The starting design was a nanobody modelled against a DUF3558 domain-containing protein from Nocardia farcinica. It laid its CDR3 loop across the target's strands, with CDR1, CDR2 and the framework contributing alongside. Every structure and binding outcome described here came from prediction, not from experiment.

Target sequence: MSMKQSWMASVAIIGMACTIASCGESEDNATVRATTTAPIPSYFDPCTDISPEFIAAHNFESPTPFGPGPAIGPTPGKGCYYVRPREYTVSIAVTGAALGSAAEWQKLTYEEIVVAGRPSEIAGPQDGRARGGGTIGNLRCLLHVQIAGGMLTFSYYDWGLTPNPPHPCEAVTTIATEVLGMLPPGS

Starting nanobody, numbered sequentially rather than by an antibody scheme: QVQLVESGGGLVQPGGSLRLSCAASGSISRFYLRGWYRQAPGKQRELVAHISSGGDTGYADSVKGRFTISRDNAKNTVYLQMNSLKPEDTAVYYCNEVNLFLALRPNATEDEWGSWGQGTQVTVSS

Predicted starting complex, target first:
Amino acid sequence: MSMKQSWMASVAIIGMACTIASCGESEDNATVRATTTAPIPSYFDPCTDISPEFIAAHNFESPTPFGPGPAIGPTPGKGCYYVRPREYTVSIAVTGAALGSAAEWQKLTYEEIVVAGRPSEIAGPQDGRARGGGTIGNLRCLLHVQIAGGMLTFSYYDWGLTPNPPHPCEAVTTIATEVLGMLPPGS
Amino acid sequence: QVQLVESGGGLVQPGGSLRLSCAASGSISRFYLRGWYRQAPGKQRELVAHISSGGDTGYADSVKGRFTISRDNAKNTVYLQMNSLKPEDTAVYYCNEVNLFLALRPNATEDEWGSWGQGTQVTVSS
């Protein structure tokens, strides 16, 4: 039966010929490098792991969760809003984004600082000379603090309702220092 | 995105009164600060008054006791009642809304969380 030859040729070639050259190329570094999103660190939840004593001391309302979803560019994060009625709101979020990556996505100038012994970056009122202290941007400060696997992010917005408020970057740094004391060891 | 339209500006003598209106339409946030800024020629824009979505109000020291911010929720309109006007109150008055939900997200830009009206001129002639 010479017709078996075509069936045998199909079997013989095929599995063996594909072993090496073509398959390896499709799984190279270029394909792996297409994904840029880091996972959200799971060892600290800014909605549930903030101490009740801290919430009470700051007169925060019950927190409002947000995310998971894009936080620093496409990199996901999640967190909670904390409202101090009539005074300010602060969000506390966890993200897998690397410290220093936010400037690519947020058209802000970040300054390097250290908070609670951790590398950090901060962006807030930088230049009041052109826009003054009355612009909506001058009520806000962003603080990103390095942790294992990403960052804790703090976004602070002063409501402008109280006389002589602290500088928003001073206020957010104080809040962050207290929250960072709640992180587990090795974070 | 919310759209804001101011009205009620004009020319007034010192000691006079004006009432500014800011009508909001479009994507109105449930969690906001809305208010008034002003900018005189050659000066920086400054906060005049604002009101939160919960109804809390605040004022710049220069206008306390003379200006009153209020809101009509049925019309999505914020008002600024300006009494005892002085030449120093001469400026373009801008309505503003901050979407607090967006302003507190790490990924949101100022253009996304802050909205401005086109401004209304107030002139207090001496």
């Amino acid at each position: 039966m010479s017709m078996k030859q075509s069936w045998m040729a199909s079997v013989a070639i095929i599995g063996m010929a594909c072993t090496i050259a073509s398959c390896g190329e499709s799984e190279d570094n270029a394909t792996v490098r297409a994904t840029t999103t880091a996972p959200i660190p799971s060892y600290f939840d800014p909605c549930t792991d903030i101490s009740p004593e801290f919430i009470a001391a700051h007169n925060f309302e019950s927190p409002t969760p947000f995310g998971p979803g894009p936080a620093i560019g496409p990199t996901p994060g999640k967190g909670c809003y904390y409202v101090r009625p009539r005074e300010y709101t602060v969000s506390i979020a966890v993200t897998g984004a690397a410290l220093g990556s936010a400037a690519e996505w947020q058209k802000l100038t970040y300054e390097e600082i250290v908070v609670a012994g951790r590398p950090s970056e901060i962006a807030g009122p930088q230049d009041g000379r052109a826009r003054g202290g009355g612009t909506i941007g001058n009520l806000r400060c962003l603080l990103h603090v390095q942790i294992a696997g990403g960052m804790l992010t703090f976004s602070y917005y002063d409501w402008g309702l109280t006389p002589n408020p602290p500088h928003p970057c001073e206020a957010v740094t104080t809040i962050a220092t207290e929250v960072l004391g709640m992180l587990p060891p090795g974070s | 995105q919310v759209q804001l339209v101011e009205s009620g500006g004009g020319l007034v003598q010192p000691g006079g009164s004006l009432r500014l209106s800011c009508a909001a339409s479009g994507s109105i946030s449930r969690f906001y600060l809305r208010g008034w800024y002003r900018q005189a020629p050659g000066k920086q824009r400054e906060l005049v008054a604002h009101i939160s979505s919960g109804g809390d109000t605040g004022y710049a020291d220069s206008v306390k006791g003379r200006f009153t911010i209020s809101r009509d929720n049925a019309k999505n309109t914020v008002y600024l009642q300006m009494n005892s006007l002085k030449p120093e109150d001469t400026a373009v008055y801008y309505c503003n809304e901050v979407n607090l939900f967006l302003a507190l997200r790490p990924n949101a830009t100022e253009d996304e969380w802050g909205s401005w009206g086109q401004g209304t001129q107030v002139t207090v002639s001496s």

In CDR3, Leu104 rested among the target's Tyr81, Thr89, Val90, Ser155 and Tyr156, while Trp113 lay against its Ile136, Arg140 and Tyr157. The binder's Phe31, Leu33 and Ser52 gathered around the target's Trp159, and Asp56 formed a salt bridge with the target's Arg86. Each round was compared with the parent sequence, meaning the best design up to that point.

Round 1 combined Asn96 to His with Leu100 to Phe, both in CDR3, and predicted affinity decreased. Position 96 exchanged a marginal contact with the target's Ile136 for one with Tyr157. Phe100 kept the leucine's contact with Tyr157 and also reached Thr89, but the binder's Leu33 and Ala103 came away from Tyr157. The larger ring may have displaced its neighbors, although the two substitutions were not separated.

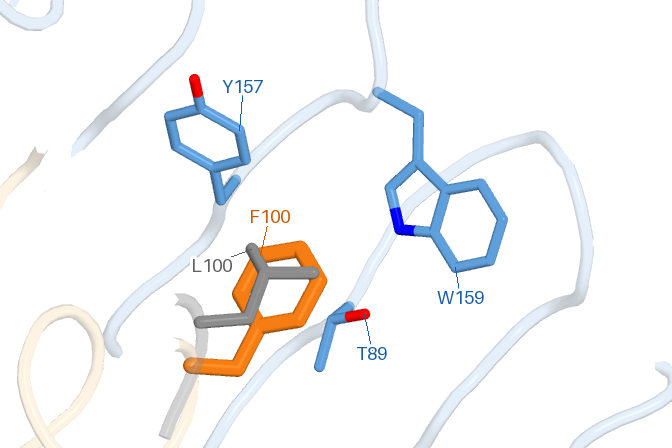
Leu100 to Phe, with the old side chain gray, the new one orange and the target's Thr89, Tyr157 and Trp159 blue. Throughout, dashed lines are the polar contacts of just the one model drawn; some don't hold up in repeat predictions, and the text doesn't count them.

Round 2 paired Asp56 to Ser in CDR2 with Leu104 to Tyr in CDR3. Predicted affinity was about the same, and the parent sequence was kept. Ser56 gave up the salt bridge, instead hydrogen bonding to the target's Glu61 and touching Pro85. Tyr104 left the leucine's site and only grazed the target's Ala71. Because the nanobody adopted a different pose, the result did not show that tyrosine could fit the original site.

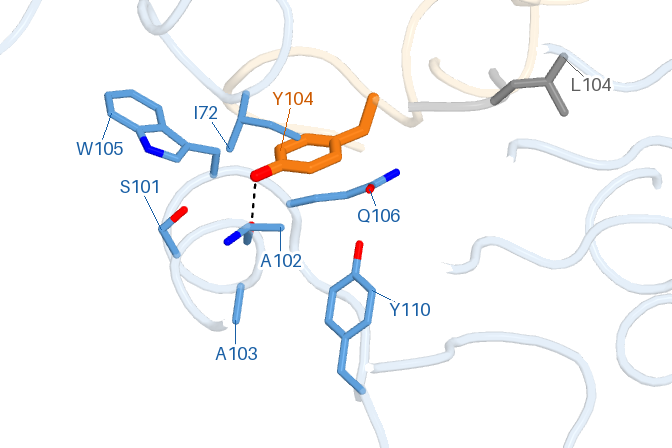
Leu104 to Tyr, with the old binder overlaid on the new pose, near target residues including Ile72, Trp105, Gln106 and Tyr110.

In round 3, Gly114 to Lys in CDR3 was strongly disfavored by the calculation. The glycine had brushed the target's Ile136, whereas the lysine found no stable partner. The pose shifted, and the binder's His50 lost its hydrogen bond to the Trp159 backbone, while Leu33 and Val98 lost packing. Glycine takes little room and permits unusual backbone angles, either of which may have mattered here.

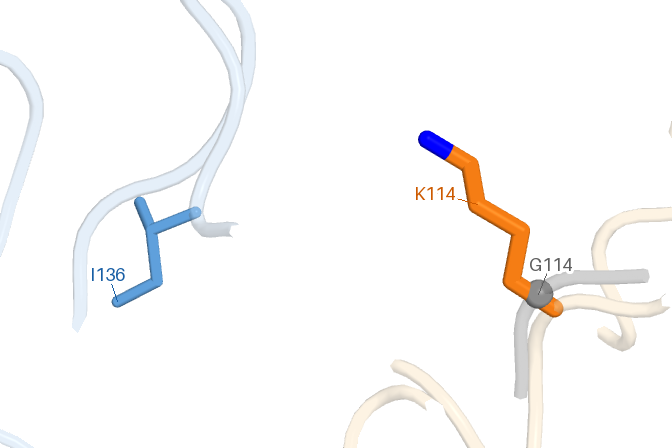
Gly114 to Lys beside the target's Ile136.

With Phe101 to Leu and Gly114 to Pro in round 4, the modelled interface deteriorated sharply. Phe101, in CDR3, had packed against the target's Tyr81 and hydrogen bonded to it through the backbone. Neither new residue held a contact, and the pose moved. Losing the aromatic pairing or stiffening the backbone with proline could each have been responsible.

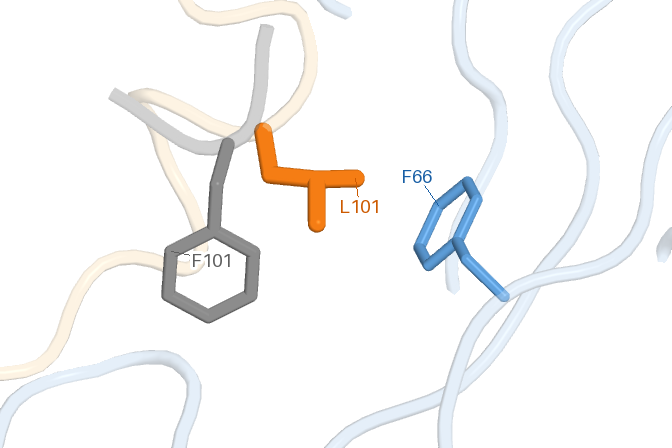
Phe101 to Leu near the target's Phe66, with the old binder overlaid on the new pose.

Round 5 tested Asn99 to Asp in CDR3. Predicted affinity increased, and this variant became the parent sequence. Neither side chain made steady contact with the target, so direct contacts did not explain the gain. Nearby, Phe101, Leu104 and Pro106 gained packing against the target's Thr64, Tyr157 and Phe66, respectively, while some packing on Ile136 was lost. The new negative charge may have acted indirectly on the loop's shape.

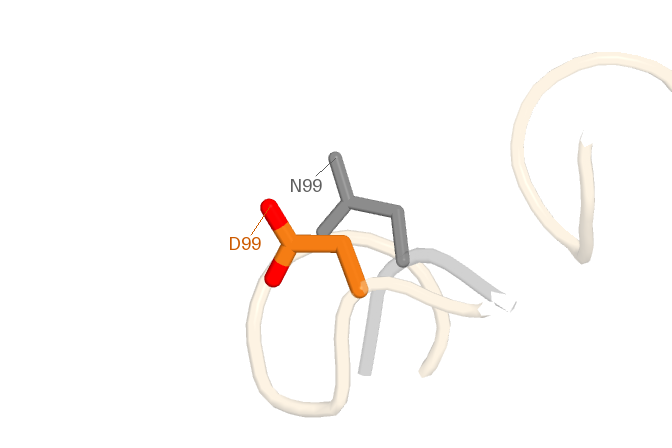
Asn99 to Asp, with no target residue close enough to be drawn.

In round 6, Ile28 to Thr in CDR1 and Pro106 to Gly in CDR3 were together computed to be favorable, and both joined Asp99 in the parent sequence. Position 28 had no stable target contact before or after. Pro106 had packed on the target's Phe66 and Ala71 and made a backbone hydrogen bond to Gln106, whereas glycine only skimmed Gln106, Leu108, Arg140 and Leu142. As the pose shifted, the binder's Phe31 left Trp159 and settled against Tyr81 and Thr89, and Tyr37 regained Ile136. Releasing the proline's constraint may have let the nanobody reseat, but neither substitution could be credited alone.

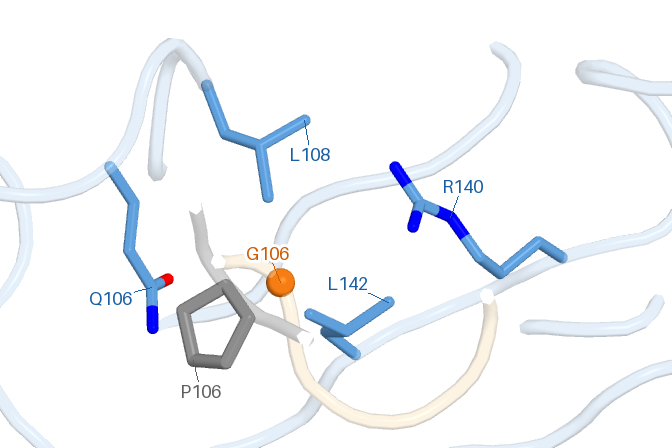
Pro106 to Gly near the target's Gln106, Leu108, Arg140 and Leu142, with the old binder overlaid on the new pose.

Round 7 brought Phe31 to Asn together with Asp56 to Ser, a pair that the calculation disfavored. Phe31 had covered the target's Tyr81, Val83 and Thr89, and the smaller, polar asparagine held none of them. Ser56 lost the salt bridge and retained only slight contact with Arg86 and Trp159. Uncovering the largely nonpolar patch was a plausible cost, though it could not be separated from the loss of charge.

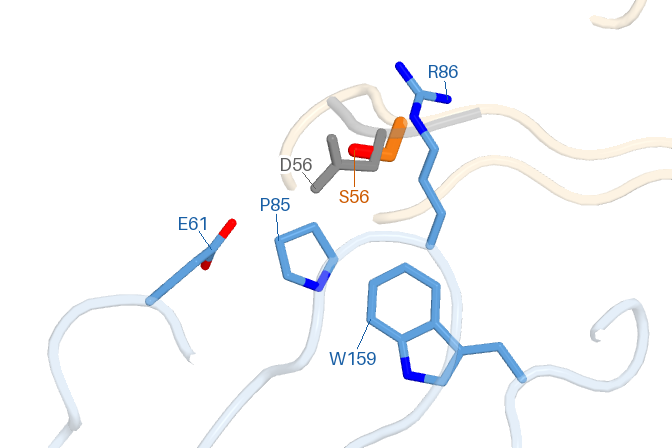
Asp56 to Ser near the target's Glu61, Pro85, Arg86 and Trp159.

Round 8 introduced Ser52 to Tyr in CDR2 and Phe101 to Tyr in CDR3, and predicted affinity decreased steeply. Tyr52 kept the serine's contact with the target's Trp159 and added Val83, while Tyr101 packed on Tyr81 just as phenylalanine had. These contacts offered no explanation for the decline.

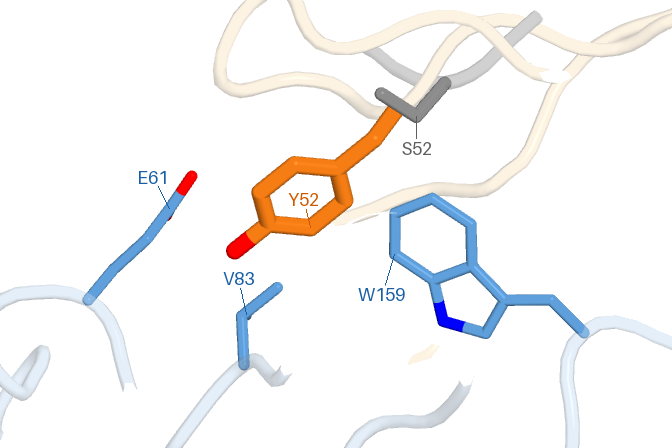
Ser52 to Tyr near the target's Glu61, Val83 and Trp159.

Gly106 to Leu and Gly114 to Tyr, combined in round 9, were computed to be highly unfavorable. Both made more contact than the glycines had: Leu106 reached the target's Ile72 and Thr153, and Tyr114 packed on Ile136 and Tyr157, hydrogen bonding to the latter. However, the pose shifted, and the binder's Arg105 and Asn107 lost their hydrogen bonds to the target's Gln106. The result was consistent with a need for glycine at 114, although the leucine may have contributed.

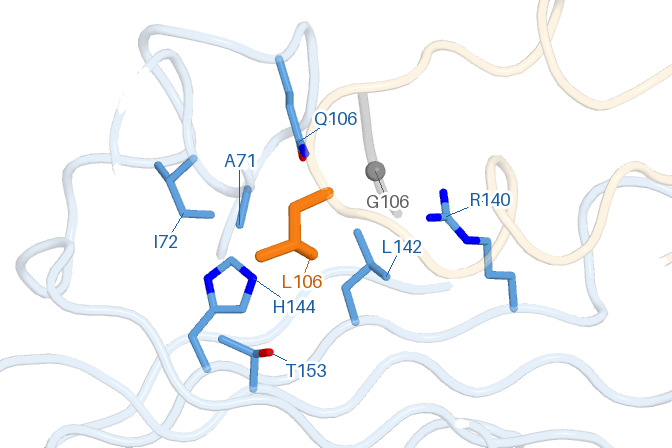
Gly106 to Leu among target residues including Ile72, Gln106, Leu142 and Thr153.

Round 10 made the single substitution Asp56 to Asn, which left predicted affinity essentially unchanged and was not carried forward. Aspartate had paired with the target's Arg86 but also sat near the like-charged Glu61. Neutral asparagine hydrogen bonded to Glu61 and packed on Pro85 and Trp159. The lost attraction was probably offset by the new bond and the relief of repulsion, suggesting that the salt bridge was dispensable.

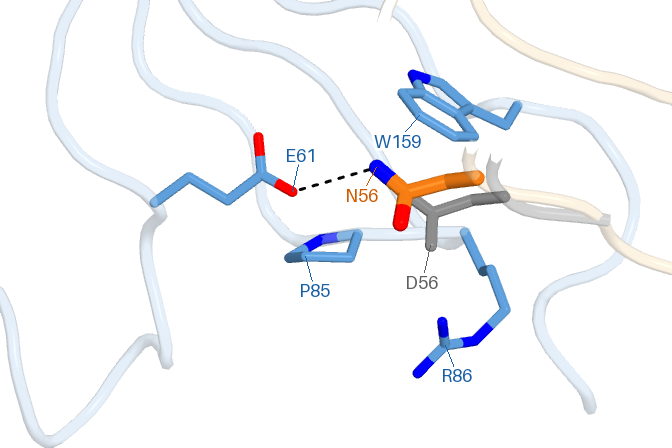
Asp56 to Asn near the target's Glu61, Pro85, Arg86 and Trp159.

The CDR3 substitutions Leu100 to Met and Ala103 to Trp, in round 11, made the modelled interface deteriorate markedly. Position 100 moved from the target's Tyr157 to Thr89. Trp103 packed on Leu142 but lacked the alanine's backbone hydrogen bond to Arg140. In the shifted pose, the binder's Phe31 left Val83 and Thr89, and Leu104 left Tyr81. Added bulk may have pried the loop from its seat, though neither change was isolated.

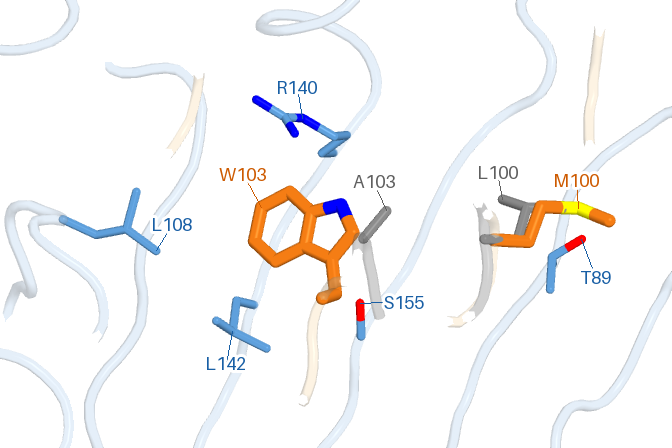
Ala103 to Trp and Leu100 to Met near the target's Thr89, Arg140 and Leu142, with the old binder overlaid on the new pose.

In round 12, Ala108 to Ser in CDR3 was computed to be about neutral, so the parent sequence stood. Both residues lay at the fringe of the target's Arg140, where a small hydroxyl group apparently had little to gain or disturb.

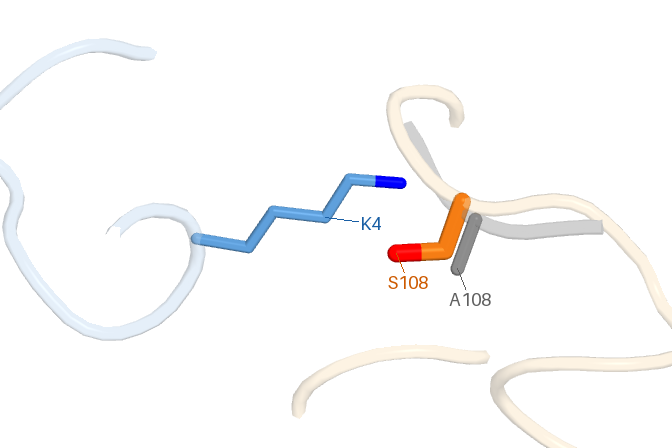
Ala108 to Ser, shown with the target's Lys4.

Round 13 changed Leu104 to His and Asn107 to His, both in CDR3, and the calculation heavily disfavored the pair. Leu104 had nestled against the target's Tyr81, Thr89, Ser155 and Tyr156, and Asn107 had hydrogen bonded to Gln106. The variant could not be placed reliably, so its contacts were unknown. A polar ring may have suited the leucine's site poorly, but the change at 107 could also have mattered.

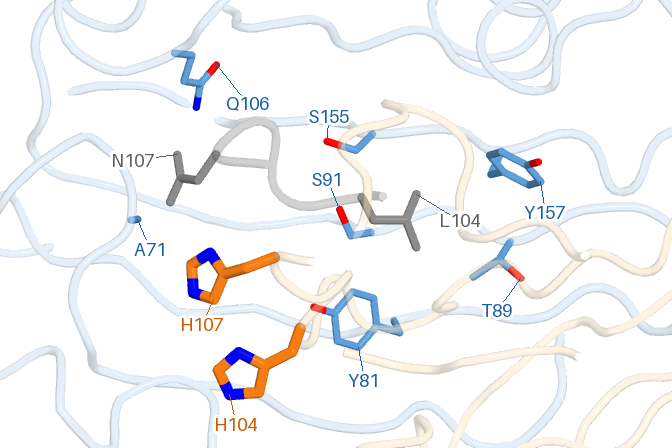
Leu104 to His and Asn107 to His, with the variant overlaid on the earlier pose, near the target's Tyr81, Thr89, Gln106 and Ser155.

Round 14 tried Leu33 to Phe in CDR1, and predicted affinity decreased greatly. Phenylalanine touched the same target residues as leucine, Tyr157 and Trp159. Yet the pose shifted, pulling the binder's Phe31 off Val83 and Thr89 and its Leu47 off Gly160. The rigid ring probably needed more room than these aromatic neighbors allowed.

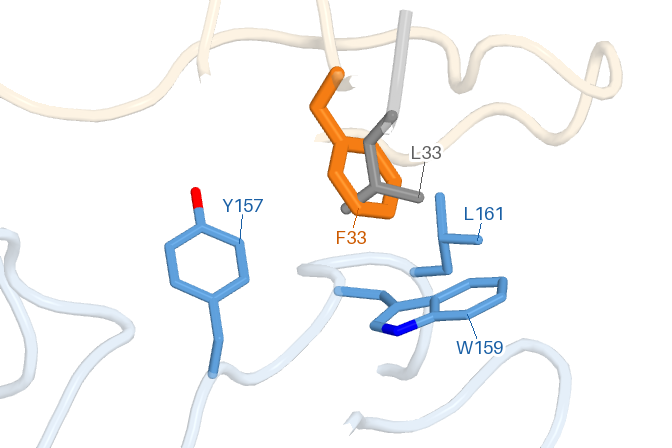
Leu33 to Phe beside the target's Tyr157, Trp159 and Leu161.

Round 15 combined Arg105 to Ser with Gly106 to Arg in CDR3. The modelled interface was about as good as before, and neither substitution was retained. Position 105 exchanged hydrogen bonds with the target's Pro70 and Gln106 for a backbone bond to Arg140. Unlike the glycine, Arg106 reached well into the interface, packing on Ile72 and Thr153 and hydrogen bonding to Ser91, Thr153 and Gln106. These gains may have balanced the losses, which included the bond from the binder's Asn107 to Gln106. Position 106 could thus accept a large residue, at least beside Ser105.

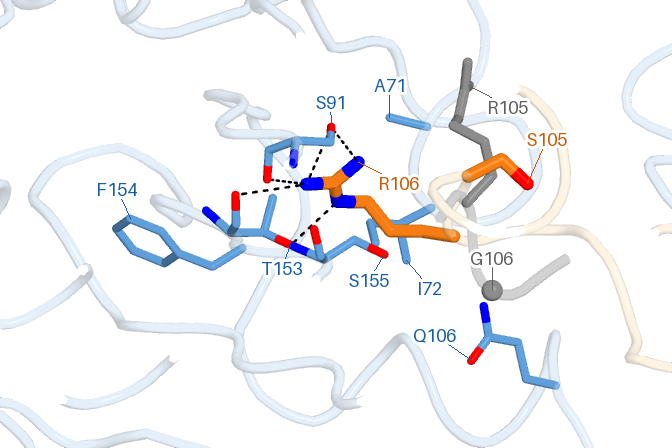
Gly106 to Arg and Arg105 to Ser near the target's Ile72, Ser91, Gln106 and Thr153.

In round 16, Leu100 to Phe on its own was computed to be very unfavorable. The ring added the target's Tyr81, Thr89 and Ser91 to the leucine's contact with Tyr157. Meanwhile the pose shifted, the binder's Phe31 lost Val83 and Thr89, and Leu33 lost Trp159. As suspected in round 1, phenylalanine seemed to gain contacts at its neighbors' expense.

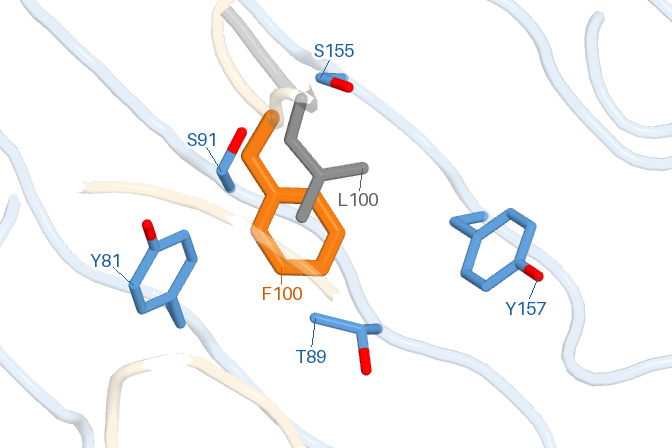
Leu100 to Phe near the target's Tyr81, Thr89, Ser91, Ser155 and Tyr157, with the old binder overlaid on the new pose.

The best design overall came from round 6 and carried Ile28 to Thr, Asn99 to Asp and Pro106 to Gly. Its interface was confidently modelled, and its predicted affinity was far higher than that of the starting design.

Final sequence: QVQLVESGGGLVQPGGSLRLSCAASGSTSRFYLRGWYRQAPGKQRELVAHISSGGDTGYADSVKGRFTISRDNAKNTVYLQMNSLKPEDTAVYYCNEVDLFLALRGNATEDEWGSWGQGTQVTVSS

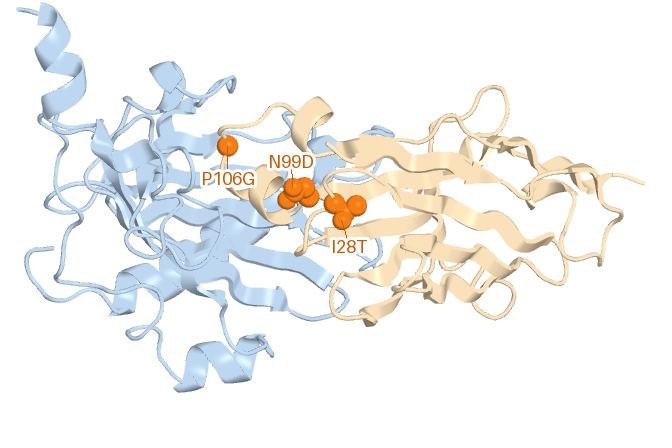
The whole final complex, with the target pale blue, the binder pale orange and the side chains that differ from the start as orange spheres.

For this target, the predictions favored closely fitted hydrophobic side chains over the strands around Tyr81, Thr89, Tyr157 and Trp159. On the binder, leucine was preferred to phenylalanine at 33 and 100. Phe31, Phe101 and Leu104 also carried this surface, although they were only ever changed in pairs of substitutions. Val98, Trp113 and the framework's Tyr37 and Trp116 covered the target's Ile136, but were never varied. Polar anchors came from the binder's His50, Ala103, Arg105 and Asn107, often through backbone atoms.

The calculations also favored Asp99, Thr28 together with Gly106, and keeping Gly114. They tolerated asparagine at 56 and serine at 108. What they most often disfavored was extra bulk in the established interface, at 33, 100 and 114 and, less certainly, at 52 and 103, even when the larger side chain touched more of the target.